A nanobody against an archaeal DUF4065 protein

An exposed leucine, carried on a helix and surrounded by aromatic side chains from the starting nanobody, marks the site considered here. The target is a DUF4065 domain-containing protein from Archaea, or possibly one domain of it. Nothing here is measured: every structure and every change in binding is a computed prediction.

Target sequence: MEDNARDYIIDSGMKLLGQQTLANEKGRRSFQSLCFLMQCMAGEHNYKFDWRNSRPYSETLEDEMSEKLAAALRGYPTTKNKDFLQIISGLEEGTLNAHELLDISASYEFVKRAIVLEGRRAIEFITEHPDKKSLVDRLCPNEDYMQIDSKLGQLSHDMQELIRLNLG

Starting nanobody: EVQLVESGGGLVQPGGSLRLSCAASGRTSSIFAMGWFRQAPGQEREFVALILLSSGYTDYSDSAKGRFTISRDNAKNTVYLQMNSLKPEDTGVYFCAAWAVGPLFYRYWGQGTQVTVSS

Computed backbone of the complex, before any changes:
């Protein structure tokens, strides 16, 4: 059922990031980014994501995250999460933290898949947002658009592979 | 440490109303949710209501829906439980709960306030 597919995405996110990430805004943003990537990897469109505040965002997912958190709090024991944020931090030399890596990876994929921009145009669109320009400048100092696109493409690919490996 | 102090309990006739309050003090900056449980003599503590403090999202037990309303005053670190149309089966000790962020979730309890619904 389609409801089972949405439950799978949220439950997978809870397993990877932990229920505690839903307790604050930074964690919830990372949850949105992760679920967007998982949806893309599955070829699914169960959540409608928009470009909001320079990142992919789904209102339906946000509401369901609140429902899942409340249900978990009603039940006494909380489940332990995987150390997935620590694993993500290993994707590069610590220039960006795990939340920032999820953010830029999901943003890059959204721009390519949903806005349908590629190469220089994709990078120009992303870096028009000051928060994203800051991330790109830290990750890819003194690099041209072609080098930036290549690095973000590799990062997004590596992120998707980490997600796939930690779901199985 | 977080301390929770409940107030507002008492004796009320069936059909009456009570408003419970729970004030949180101590290290309250990590609290992200608060709620109420109740316990009748010889029974296990059961969930009544909760509220997620940032969003205002609320959740209720089946027995509370339509009769009870949880609300918050974040400036005072306080939550309220407005209980209407009270029944004898609502009798019990009402405990405030707060959930805080740490390496895992921490749940704190108040000492409880007695609610008695009888003629």
């Amino acid at each position: 059922m389609e409801d089972n597919a949405r439950d799978y995405i949220i439950d997978s996110g809870m397993k990877l990031l932990g229920q505690q990430t839903l307790a604050n805004e930074k964690g919830r943003r990372s949850f949105q980014s992760l679920c967007f990537l998982m949806q893309c990897m599955a070829g699914e469109h169960n959540y409608k994501f928009d470009w909001r505040n320079s990142r992919p965002y789904s209102e339906t997912l946000e509401d369901e995250m609140s429902e899942k958190l409340a249900a978990a709090l009603r039940g006494y024991p909380t489940t332990k999460n995987k150390d997935f944020l620590q694993i993500i931090s290993g994707l590069e030399e610590g220039t960006l933290n795990a939340h920032e890596l999820l953010d830029i990876s999901a943003s890059y994929e959204f721009v390519k898949r949903a806005i349908v921009l590629e190469g220089r145009r994709a990078i120009e669109f992303i870096t028009e947002h000051p928060d994203k320009k800051s991330l790109v400048d830290r990750l890819c100092p003194n690099e041209d658009y072609m080098q930036i696109d290549s690095k973000l493409g590799q990062l997004s690919h590596d992120m998707q592979e980490l997600i796939r490996l930690n779901l199985g | 440490e977080v301390q929770l102090v409940e107030s507002g309990g008492g004796l009320v006739q069936p059909g009456g109303s009570l408003r419970l309050s729970c004030a949180a003090s101590g290290r309250t900056s990590s609290i992200f949710a608060m709620g109420w449980f109740r316990q009748a003599p010889g029974q296990e503590r059961e969930f009544v209501a909760l509220i997620l403090l940032s969003s205002g999202y609320t959740d209720y037990s089946d027995s509370a829906k339509g009769r009870f309303t949880i609300s918050r005053d974040n400036a005072k670190n306080t939550v309220y439980l407005q209980m209407n149309s009270l029944k004898p089966e609502d009798t019990g000790v009402y405990f405030c709960a707060a959930w805080a962020v740490g390496p895992l979730f921490y749940r704190y309890w108040g000492q409880g306030t007695q609610v008695t619904v009888s003629s």

Residues are numbered sequentially along each chain, not by an antibody scheme. The leucine is target Leu73, met by the binder's Phe32 in CDR1 and Trp99 and Phe105 in CDR3. CDR2 lies along target Ser66 to Ala70, while binder Phe47 and Asp59 meet target Arg74.

The first design makes the edits V101S and R107Y in CDR3, where Val101 grazes target Ala23 and Arg107 rests against target Tyr76. It ranks lower than the start, which remains the running best. Ser101 still grazes Ala23, but Tyr107 only brushes Tyr76. The lost packing may outweigh a new hydrogen bond from the backbone of binder Gly102 to target Gln20.

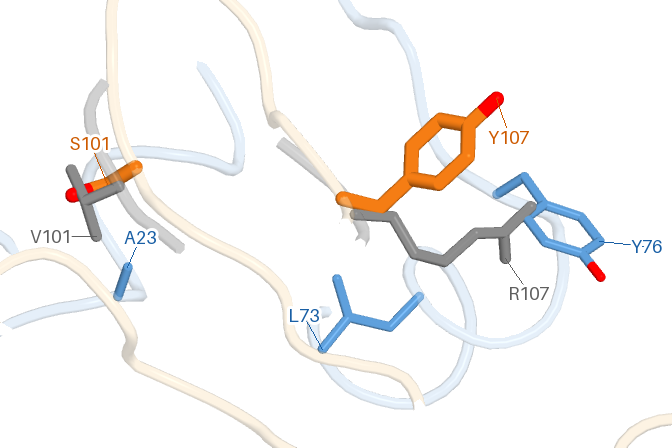
R107Y and V101S near target Ala23, Leu73 and Tyr76, with old side chains gray, new ones orange and target residues blue. Dashes in these pictures mark polar contacts in a single prediction; the discussion ignores those that don't recur across predictions.

The next design pairs F32I with D59G. Phe32 lies against target Ala23, Leu69 and Leu73, and Asp59 in CDR2 touches target Ala70 and forms a salt bridge with Arg74. Predicted affinity falls sharply, and the nanobody cannot be placed with confidence. Shrinking a hydrophobic contact or deleting a charge pair could each be responsible.

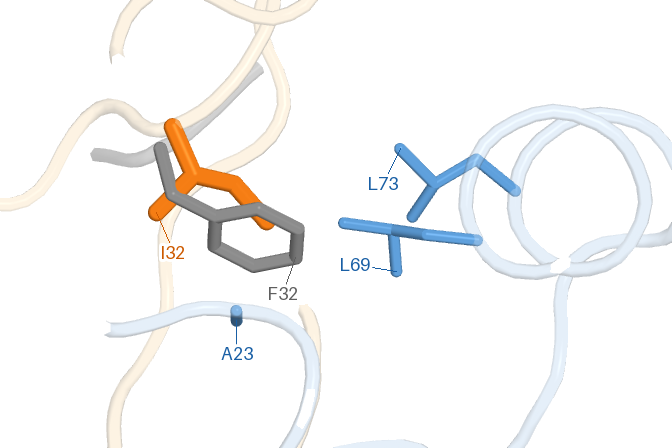
F32I beside target Ala23, Leu69 and Leu73.

L50G and Y57K both alter CDR2, where Leu50 covers target Ala70 and binder Tyr57 spans target Ser66, Glu67 and Ala70. The pair is predicted to be very damaging. No reliable pose emerges, but a small alanine leaves a shallow patch on a helix, and glycine and a flexible lysine probably cover it poorly.

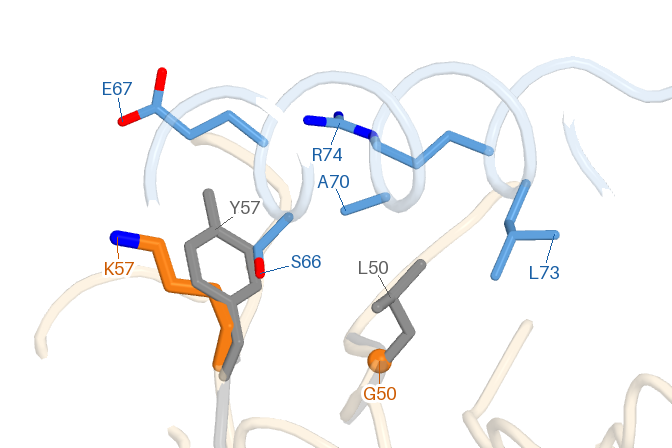
Y57K and L50G, laid onto the earlier design's pose, with target Ser66, Glu67, Ala70, Leu73 and Arg74.

F105I replaces a CDR3 ring that contacts target Gln19, Gln20, Leu69 and Leu73. The design ranks higher and becomes the running best. Ile105 keeps the glutamines and Leu73 and exchanges Leu69 for Pro77, while binder Val101 settles against target Ala23. A compact, branched side chain seems to fit here better than a flat ring.

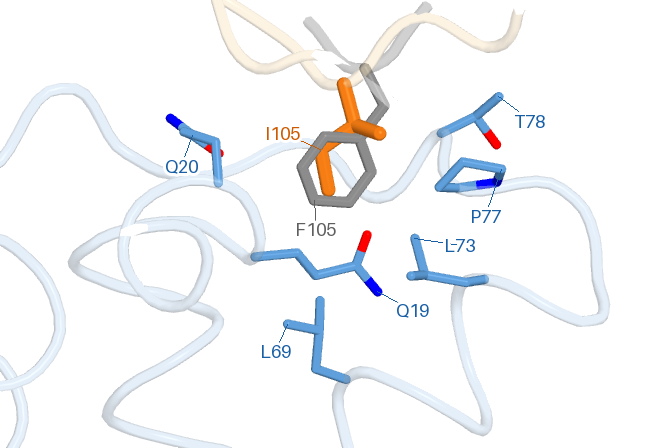
F105I among target Gln19, Gln20, Leu69, Leu73, Pro77 and Thr78.

With Ile105 carried forward, a design combines F32W and L52V. Phe32 sits on target Ala23, Leu69 and Leu73, and Leu52 in CDR2 on target Ser66 and Leu69. The result is far inferior by the score, and its geometry is uncertain. Enlarging one neighbor of Leu69 while shortening another may spoil the fit around it.

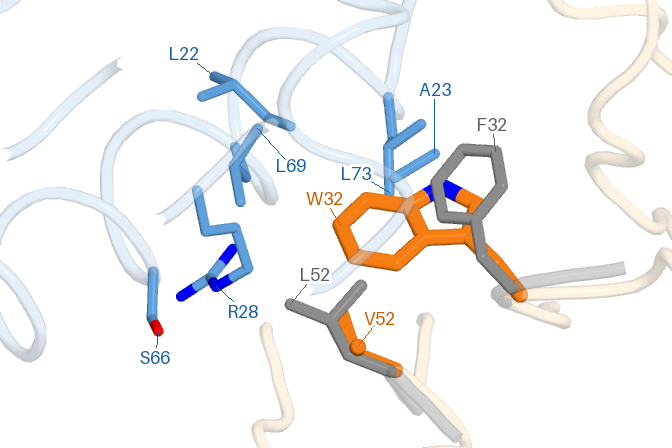
F32W and L52V with target Leu22, Ala23, Arg28, Ser66, Leu69 and Leu73.

P103T and I105S put hydroxyl groups into CDR3. Pro103 only skims target Gln20, whereas Ile105 contacts target Gln19, Gln20, Leu73 and Pro77. The edits are predicted to be harmful. Neither new residue keeps a lasting contact with the target. Serine is probably too small and polar to replace isoleucine, and removing proline may also loosen the loop.

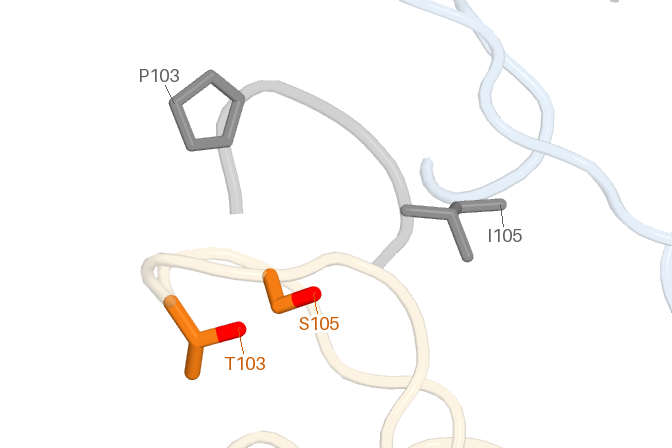
I105S and P103T, with the old binder laid onto the new pose and no target residue near enough to draw.

D59F and I105V change the partner of target Arg74 and Ala70, together with the isoleucine beside target Leu73 and Pro77. This design ranks far lower than the running best and yields no trustworthy pose. Phenylalanine cannot form the salt bridge, and valine offers less surface than isoleucine, so both edits may contribute.

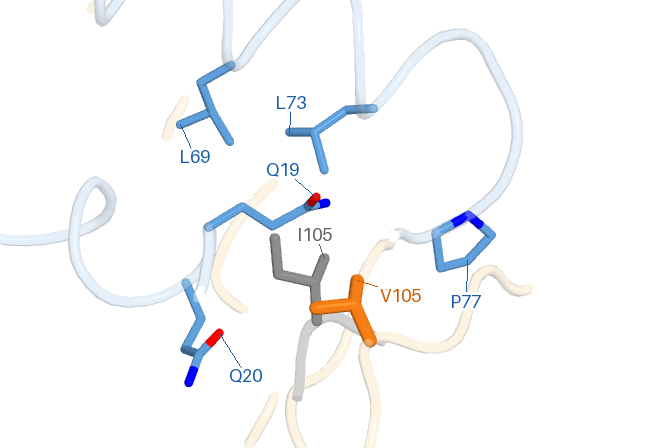
I105V with target Gln19, Gln20, Leu69, Leu73 and Pro77.

S55R in CDR2 and L104G in CDR3 replace residues that have no stable contact with the target. Predicted affinity rises, and both edits pass into the running best. Arg55 forms salt bridges with target Glu25 and Glu62 and lies against the latter, although it also approaches the like charge of target Arg28. Gly104 brushes target Thr79, and binder Val101 loses its packing on target Ala23. A long cation reaching acidic groups is the likeliest source of the gain, but its effect is not separated from that of the glycine.

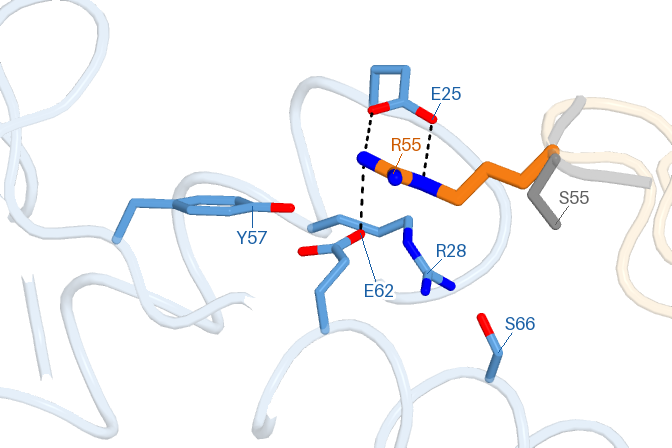
S55R with target Glu25, Arg28, Tyr57, Glu62 and Ser66.

Another design joins F32W to Y57L. Phe32 faces target Ala23, Leu69 and Leu73, and binder Tyr57 lies across target Ser66, Glu67 and Ala70. The combination is predicted to be severely harmful. With no dependable model of the complex, crowding by tryptophan and loss of the broad tyrosine face are only possible causes.

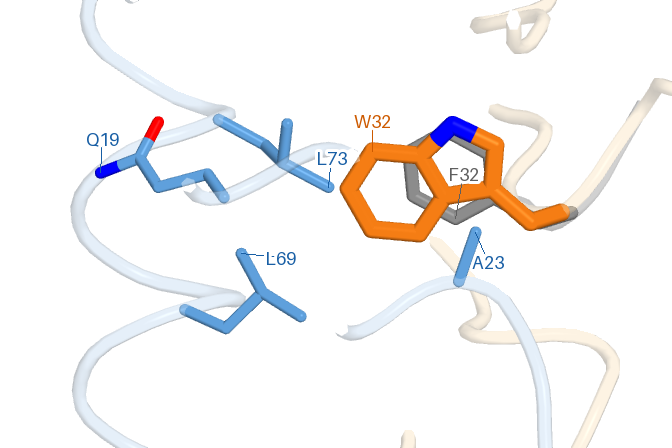
F32W near target Gln19, Ala23, Leu69 and Leu73.

S54G removes a CDR2 side chain that lightly touches target Glu25. The edit is predicted to be harmless, ranking about level with the running best, and is not carried forward. Gly54 makes no steady contact, which suggests that the serine contributes little.

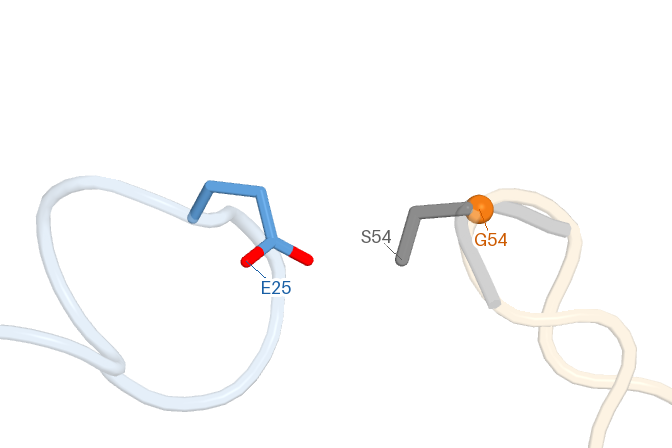
S54G beside target Glu25.

L50F and I105V enlarge the leucine on target Ala70 and shorten the isoleucine on target Gln19, Gln20, Leu73 and Pro77. Predicted affinity falls steeply. Phe50 reaches Leu73 as well as Ala70, but Val105 retains only Gln20 and Pro77. Binder Phe32 also parts from target Leu69, and binder Asp59 from Ala70. The ring may displace its neighbors while valine underfills its own space.

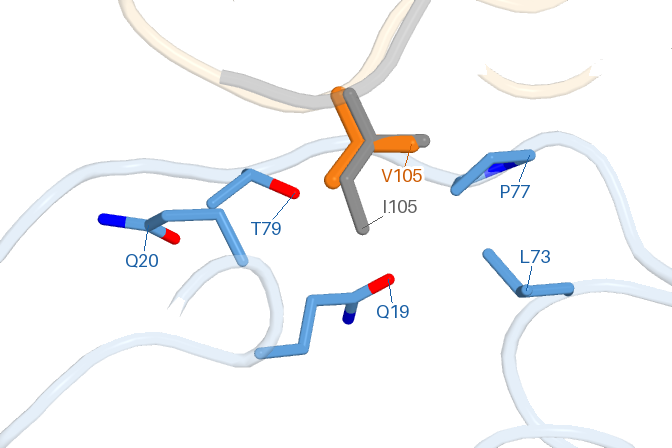
I105V among target Gln19, Gln20, Leu73, Pro77 and Thr79.

S54V and Y106V replace the serine that skims target Glu25 and a CDR3 tyrosine with no persistent target contact. The design is superior by the score and becomes the running best. Val54 nestles against target Asn24, Glu25 and Arg28, while Val106 makes no steady contact. Even polar residues offer carbon surface for packing, and valine plausibly uses surface that serine and glycine miss. An indirect contribution from Y106V remains possible.

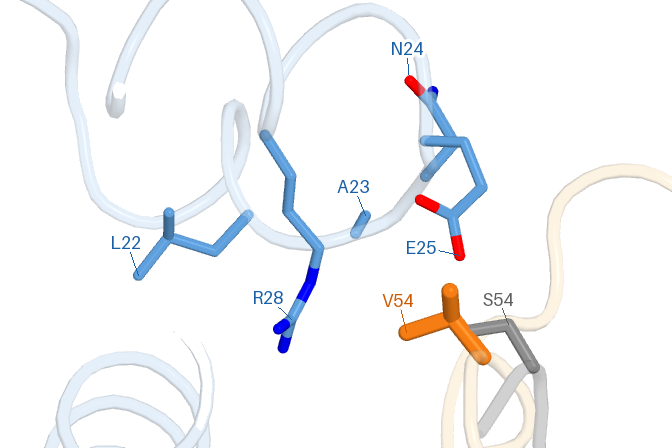
S54V with target Leu22, Ala23, Asn24, Glu25 and Arg28.

F32W is then combined with R107Y. Phe32 contacts target Ala23, Leu69 and Leu73, and Arg107 by now only grazes target Leu73 and Gly75. The design ranks far lower. Both new residues keep the same partners, but binder Ile105 loses its contact with target Gln20. That modest change does not explain so large a drop.

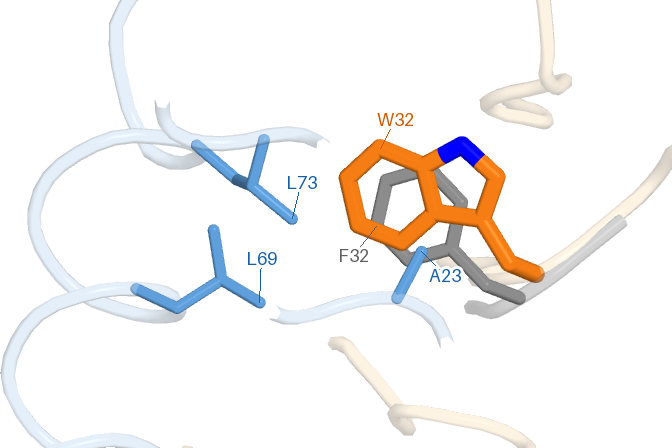
F32W against target Ala23, Leu69 and Leu73.

I105L substitutes an isomer for the isoleucine that meets target Gln19, Gln20, Leu73 and Pro77. The edit is predicted to be damaging. Leu105 holds on to Gln19 alone. Since size and hydrophobicity hardly change, shape is the likely cause: isoleucine branches next to the backbone and leucine one carbon farther out, so they place their bulk differently.

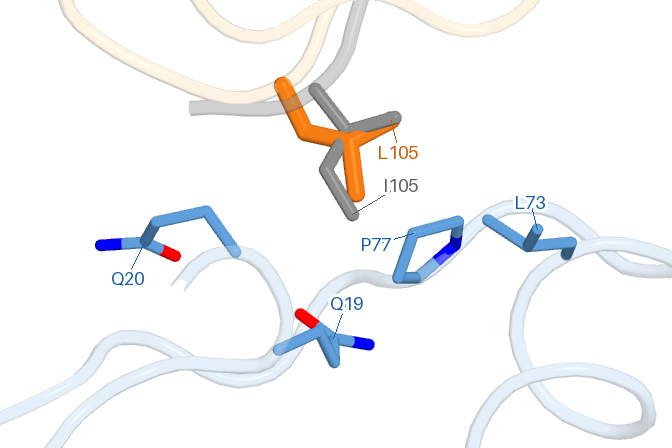
I105L with target Gln19, Gln20, Leu73 and Pro77.

F32W and W99Y alter rings that both lie on target Leu73, with Phe32 also touching target Ala23 and Leu69. The design is inferior by the score, and the running best stands. Trp32 keeps the same partners, and Tyr99 packs against Leu73 and Pro77 and hydrogen bonds to the Leu73 backbone. Binder Phe37 and the backbone of binder Tyr60 gain contacts with target Arg74, and binder Leu50 reaches Leu73. These added contacts leave the lower rank unexplained.

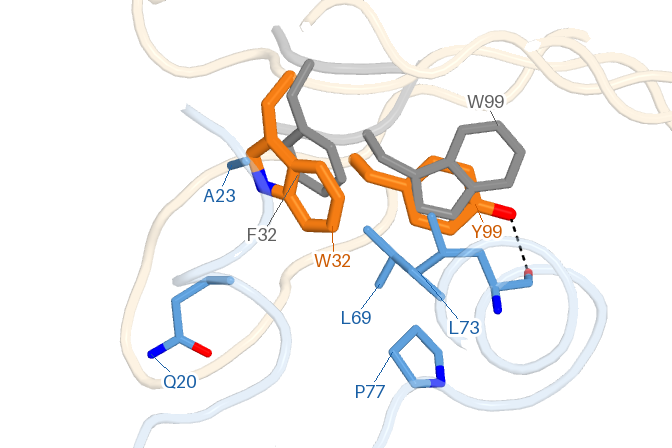
F32W and W99Y with target Gln20, Ala23, Leu69, Leu73 and Pro77.

The best design overall carries S54V, S55R, L104G, F105I and Y106V. It ranks far higher than the start, and its interface is modelled with confidence. In that model Arg55 also hydrogen bonds to the target's own Tyr57, and binder Val101 rests on target Gln20.

Final nanobody: EVQLVESGGGLVQPGGSLRLSCAASGRTSSIFAMGWFRQAPGQEREFVALILLVRGYTDYSDSAKGRFTISRDNAKNTVYLQMNSLKPEDTGVYFCAAWAVGPGIVRYWGQGTQVTVSS

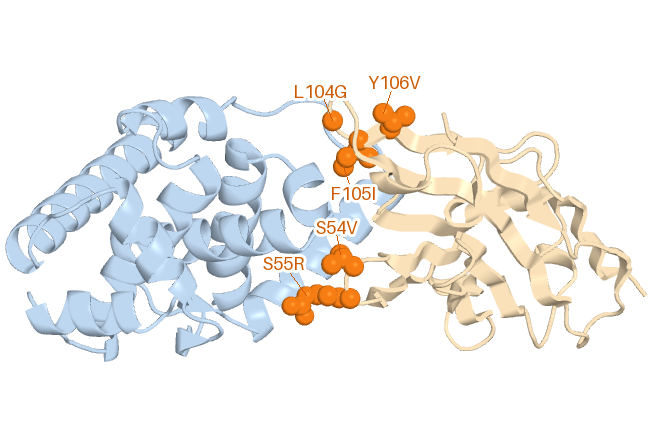
The whole final complex, with the target pale blue, the binder pale orange and side chains that differ from the start as orange spheres.

For this target, the predictions favor closely fitted hydrophobic cover over Leu69, Ala70 and Leu73, supplied by binder Phe32, Leu50, Leu52, Tyr57, Trp99 and Ile105, with Phe47 and the acidic Asp59 attending to target Arg74. The evidence is cleanest at binder position 105, where single edits put isoleucine above both phenylalanine and leucine. At the edge of the site, the predictions favor a small hydrophobe at binder position 54 and an arginine at 55 that reaches target Glu25 and Glu62, although each arrives with a companion edit in CDR3.

They disfavor every design that replaces binder Phe32, including all those with tryptophan, as well as those that remove the charge of Asp59, shrink Ile105, put tyrosine at 107, or alter Leu50, Leu52, Tyr57 or Trp99. Those edits all come in pairs, so individual blame is uncertain. On balance, predicted affinity is best served by keeping the central contacts, matching shape at position 105, and adding packing and complementary charge from nearly idle positions at the rim.